# Antibody substitutions at the interface with a Fis family regulator

The target is a Fis family transcriptional regulator from Alteromonadales.

Target sequence: MTKTQKQRDKQIRAALTKACESIKDSVAGFSYLTHTVDLNNEANTLKVNCYFEDTIVLNNADSEIEHLKSIILSQLASIKLPIKPSHIVFFAN

Starting antibody Fv, with heavy (H:) and light (L:) chains each numbered sequentially: VH: QVQLQESGPGLVKPSETLSLTCTVSGFTRSYKVDHWVRQAPGKGLEWLGVIYGATVKVYNTPFTSRLTISVDTSKNQFSLKLSSVTAADTAVYYCAREVDDALLHWGQGTLVTVSS VL: EIVLTQSPDFQSVTPKEKVTITCRASQSVITSLHWYQQKPDQSPKLLIKHASTLESGIPSRFSGSGSGTDFTLTINSLEAEDAATYYCQQGYGVLLTFGQGTKLEIK

All structures are predicted, and every effect comes from comparing computed interfaces rather than from measurement.

## Heavy-chain loops and CDR-L3

The starting design serves as the reference until a mutant improves on it. In H:Y31L/H:T55S, the replaced CDR-H1 tyrosine lies against target residues E66, K69, L73 and P85 and hydrogen-bonds to S70 (target residues carry no prefix). The CDR-H2 threonine only grazes S74. The modelled interaction gets much weaker, and the antibody can no longer be placed reliably. Loss of the broad aromatic ring is the likelier cause, although the substitutions are not tested separately.

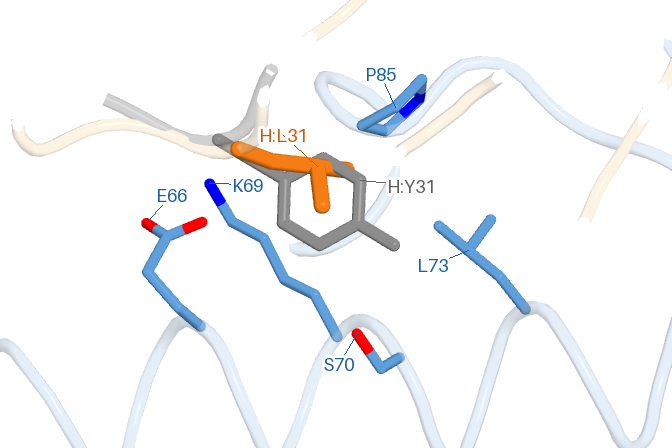
H:Y31L is shown beside E66, K69, S70, L73 and P85, with the old side chain gray, the new one orange and target residues blue. These views use one predicted model apiece and draw its polar contacts as dashes; a bond that most other predictions lack is treated as absent in the text.

H:D101L/L:V94D alters a CDR-H3 aspartate that hydrogen-bonds to S86 and a CDR-L3 valine that rests on I83. The result is a far weaker modelled interaction, with no dependable binding geometry. Either substitution could be responsible: the leucine side chain cannot form a hydrogen bond, and aspartate brings a charge to a hydrophobic contact.

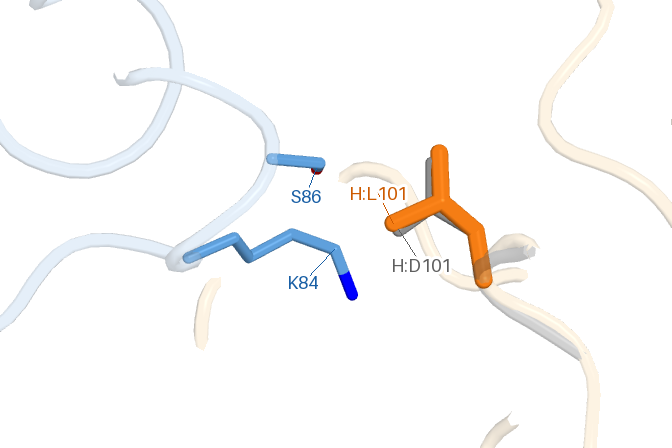
H:D101L is overlaid on the reference pose near K84 and S86.

H:V56M/L:Y92N replaces the CDR-H2 valine nestled against L73 and A77 and the CDR-L3 tyrosine lying on N44. The modelled interaction weakens greatly, leaving the arrangement of the complex uncertain. Methionine may be too long for the valine's niche, while asparagine offers N44 less surface than a ring does.

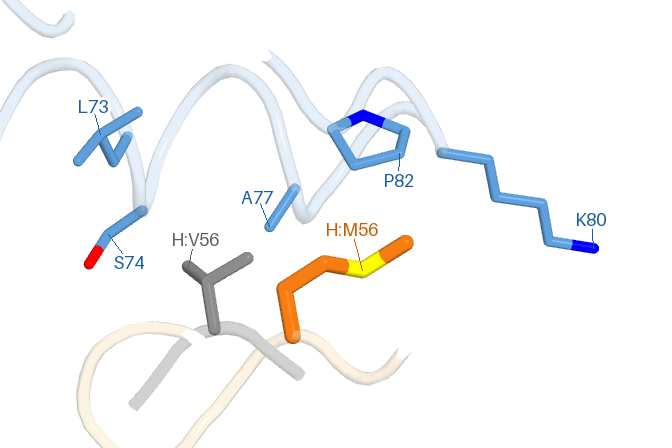
H:V56M is shown with L73, S74, A77, K80 and P82.

The single substitution H:D101Q exchanges the hydrogen-bond partner of S86 for a longer, neutral amide. This makes the modelled interaction much weaker, and no trustworthy pose emerges. Because glutamine can also hydrogen-bond, polarity alone seems insufficient. The site probably needs aspartate's short reach or its charge, with K84 nearby, and leucine lacks that charge too.

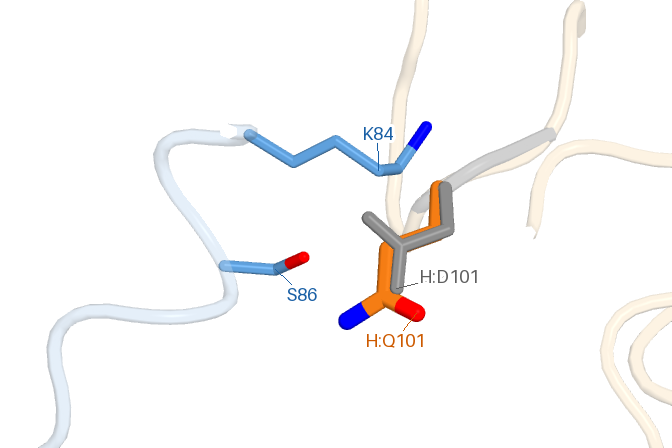
H:D101Q is superimposed on the reference pose beside K84 and S86.

## CDR-H1 and the interface rim

H:S30G removes a CDR-H1 side chain that has no consistent contact with the target. The modelled interaction gets stronger, and this mutant becomes the reference. H:G30 merely brushes E66, which hardly explains the gain. Glycine allows backbone angles that other residues disfavor, so it may help the loop settle against the target.

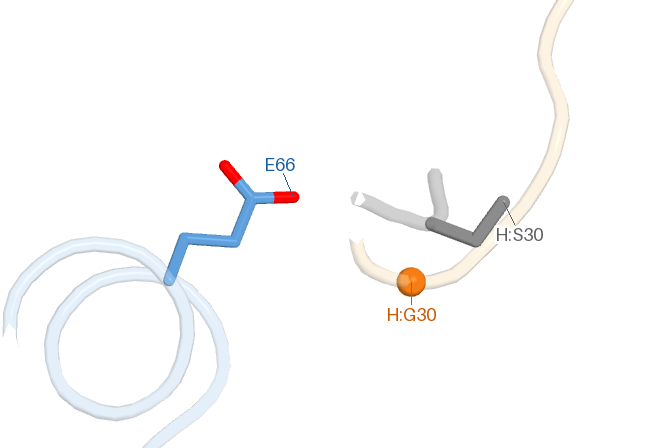
H:S30G is shown next to E66.

In the same loop, H:K32L changes a lysine that also lacks a lasting target contact. Here the modelled interaction becomes far weaker, and the prediction finds no convincing placement. Direct contacts do not account for this. The lysine may support the loop's shape or complement the negative charge around E66.

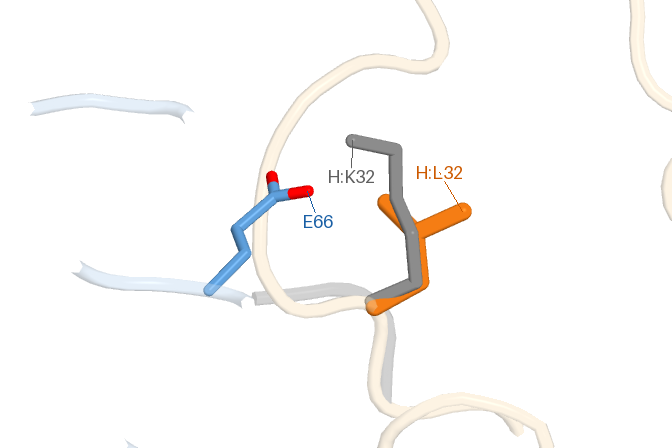
H:K32L is laid onto the reference pose near E66.

H:A54T/L:G93A enlarges a CDR-H2 alanine with no persistent target contact and a CDR-L3 glycine that skims N44 and K84. With a stronger modelled interaction, the pair joins H:S30G in the reference. Contacts at both positions stay as they were and offer no explanation. Either substitution might steady its loop.

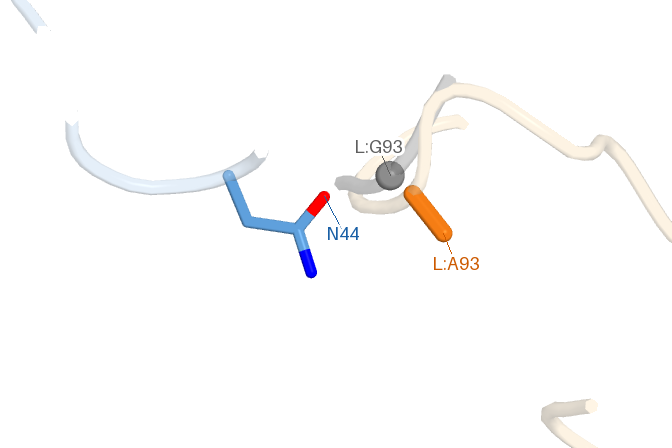
L:G93A is shown beside N44.

## Contacts with the target's helices and the N44 patch

In the current reference, H:R29 of CDR-H1 forms a salt bridge with D62, while H:Y31 lies across E66, K69, S70, L73 and P85 and hydrogen-bonds to S70. H:R29G/H:Y31D replaces both. The modelled interaction weakens sharply, and the pose becomes unreliable. Glycine cannot make the salt bridge, and aspartate trades a ring for a negative charge near E66, so both may contribute.

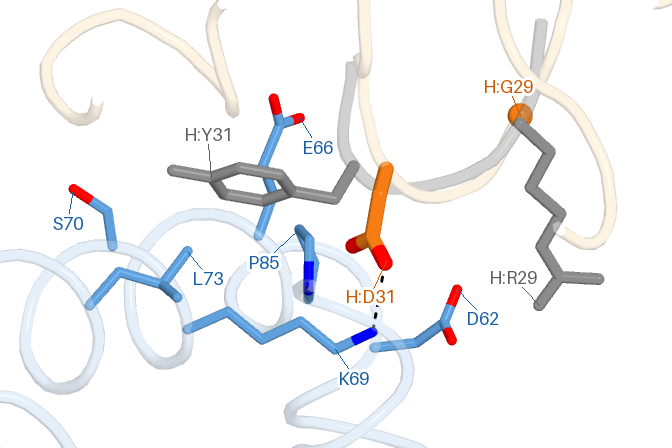
H:Y31D and H:R29G are shown with D62, E66, K69, S70, L73 and P85.

H:R29N/H:V56H changes the same salt-bridging arginine along with the valine against L73 and A77. A much weaker modelled interaction follows, without a well-defined complex. Asparagine removes the charge facing D62, and histidine, like methionine earlier, may fit poorly where a compact valine sits.

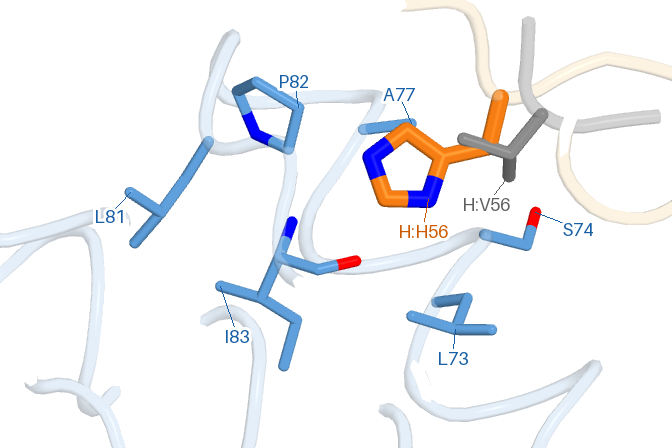
H:V56H is shown among L73, S74, A77, L81, P82 and I83.

L:Y92R/L:A93E introduces charges into CDR-L3, where the tyrosine now hydrogen-bonds to N41 as well as covering N44, and the alanine lightly touches N44 and K84. The modelled interaction gets far weaker. Arginine still meets N44 but loses the bond to N41, and glutamate remains peripheral. Although L:V94 gains contact with K84, H:Y31 loses its bond to S70 and H:Y52 leaves I83, suggesting a shift that spreads to the heavy chain.

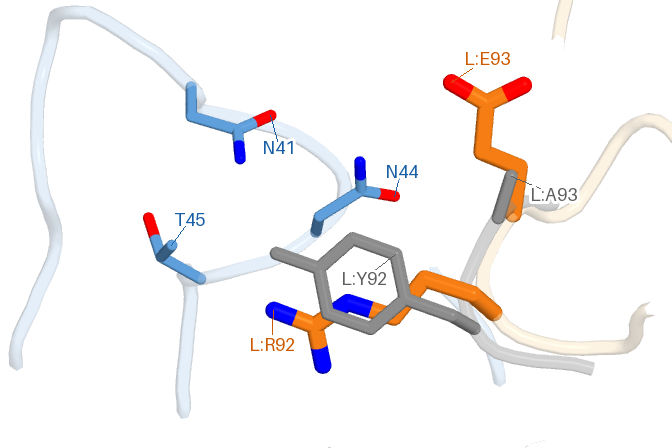
L:Y92R and L:A93E are shown with N41, N44 and T45.

H:G30A/H:Y31L alters the glycine at the edge of E66 and the tyrosine spanning E66, K69, S70, L73 and P85. Much of the modelled interaction's strength is lost. Alanine still grazes E66, but leucine reaches only K69 and P85, with no bond to S70, and H:Y52 parts from K84. Leucine apparently covers too little of this surface, though alanine may also restrict the loop.

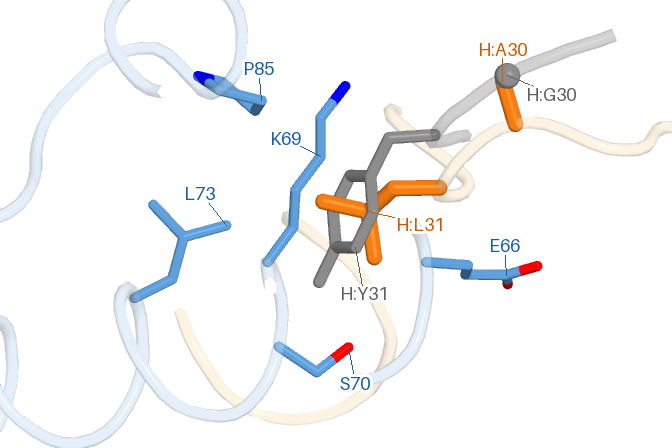
H:Y31L and H:G30A are shown against E66, K69, S70, L73 and P85.

H:Y31F/L:A93S removes the hydroxyl from the tyrosine that bonds to S70 and adds one to the alanine bordering N44 and K84. The modelled interaction strengthens, and both substitutions enter the reference. Phenylalanine keeps all of the ring's packing without the hydrogen bond, while serine's contacts stay light. L:V94 gains K84 as H:Y52 loses I83 and K84. The ring thus seems to matter more than its hydroxyl, but the gain cannot be assigned to either substitution alone.

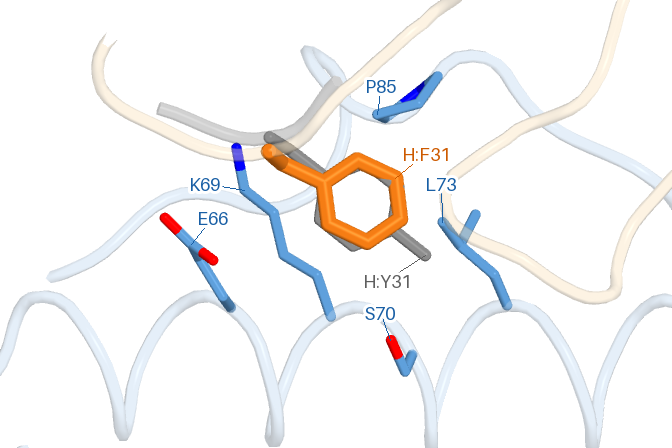
H:Y31F is shown with E66, K69, S70, L73 and P85.

## CDR-L3 around K84 and N44

L:G91E/L:V94L replaces a glycine whose backbone hydrogen-bonds to K84 and the valine that sits against I83 and K84. The modelled interaction is much weaker, and the antibody's position cannot be established. The larger side chains may crowd the loop's close approach, even though glutamate could in principle pair with K84.

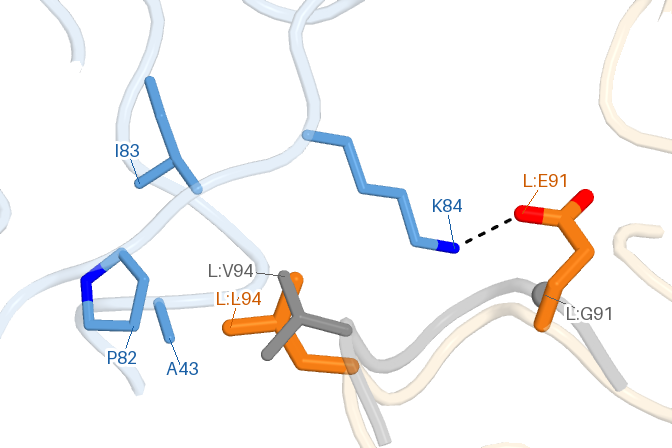
L:V94L and L:G91E are shown near A43, P82, I83 and K84.

L:G91R changes only the glycine bonded to K84. The modelled interaction gets weaker. Yet the backbone bond survives, arginine and H:Y52 both gain packing against K84, and H:D101 forms a salt bridge with it. L:V94 exchanges its K84 contact for a backbone hydrogen bond to N44. These added contacts do not explain the decline, which may reflect crowding or repulsion between arginine and K84.

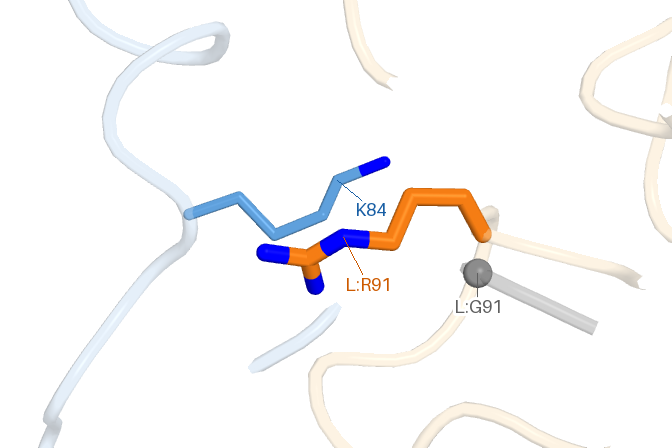
L:G91R is shown beside K84.

H:R29Y/L:Y92S replaces the arginine paired with D62 and the tyrosine that engages N41 and N44. Together they weaken the modelled interaction greatly. H:Y29 finds no stable partner, and L:S92 hydrogen-bonds to N44 but gives up the ring's packing and the bond to N41. The new bond probably cannot offset the losses at both sites.

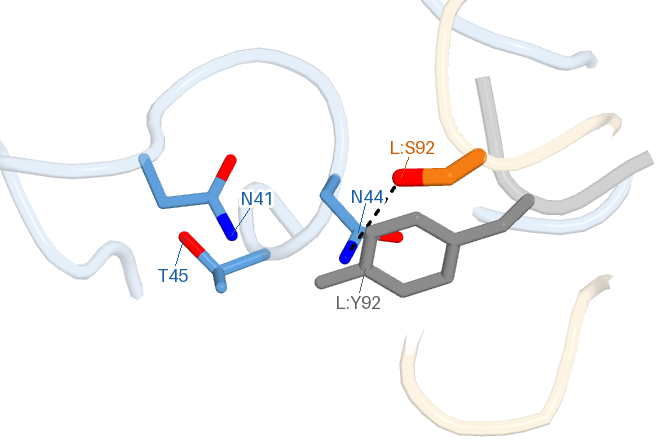
L:Y92S is shown with N41, N44 and T45.

## The whole interface

The best design is H:S30G/H:Y31F/H:A54T/L:G93S, whose modelled interaction is much stronger than that of the starting design and whose interface is predicted with confidence.

Its sequence: VH: QVQLQESGPGLVKPSETLSLTCTVSGFTRGFKVDHWVRQAPGKGLEWLGVIYGTTVKVYNTPFTSRLTISVDTSKNQFSLKLSSVTAADTAVYYCAREVDDALLHWGQGTLVTVSS VL: EIVLTQSPDFQSVTPKEKVTITCRASQSVITSLHWYQQKPDQSPKLLIKHASTLESGIPSRFSGSGSGTDFTLTINSLEAEDAATYYCQQGYSVLLTFGQGTKLEIK

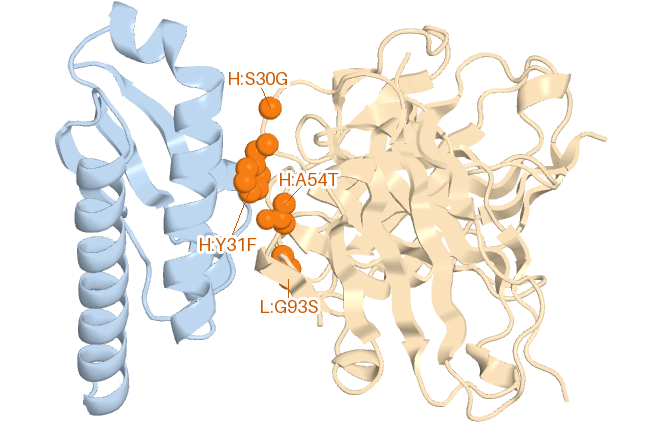
The final complex is shown with the target pale blue, the antibody pale orange and side chains that differ from the start as orange spheres.

Against the target's helices, the predictions favor an aromatic ring at H:31 covering E66, K69, S70, L73 and P85, a positive H:R29 opposite D62, and a compact, hydrophobic H:V56 on L73 and A77. H:T55 adds a hydrogen bond to S74.

From P82 to S86, they favor a short acid at H:101 for S86, glycine at L:91 with its backbone bonded to K84, and valine at L:94 against I83 and K84. H:V58 and H:Y52, neither of which is varied, cover P82 and P85 respectively. At N41 and N44, L:Y92 supplies both hydrogen bonding and packing.

At the rim, the favored combination is small: H:G30, H:T54 and L:S93. H:K32 is worth keeping despite its lack of steady contact. The predictions argue against leucine or aspartate at H:31, neutral replacements for H:R29 or H:D101, extra bulk at H:56, bulk or charge at L:91, L:93 or L:94, and loss of the L:Y92 ring, although most of these cautions rest on paired substitutions.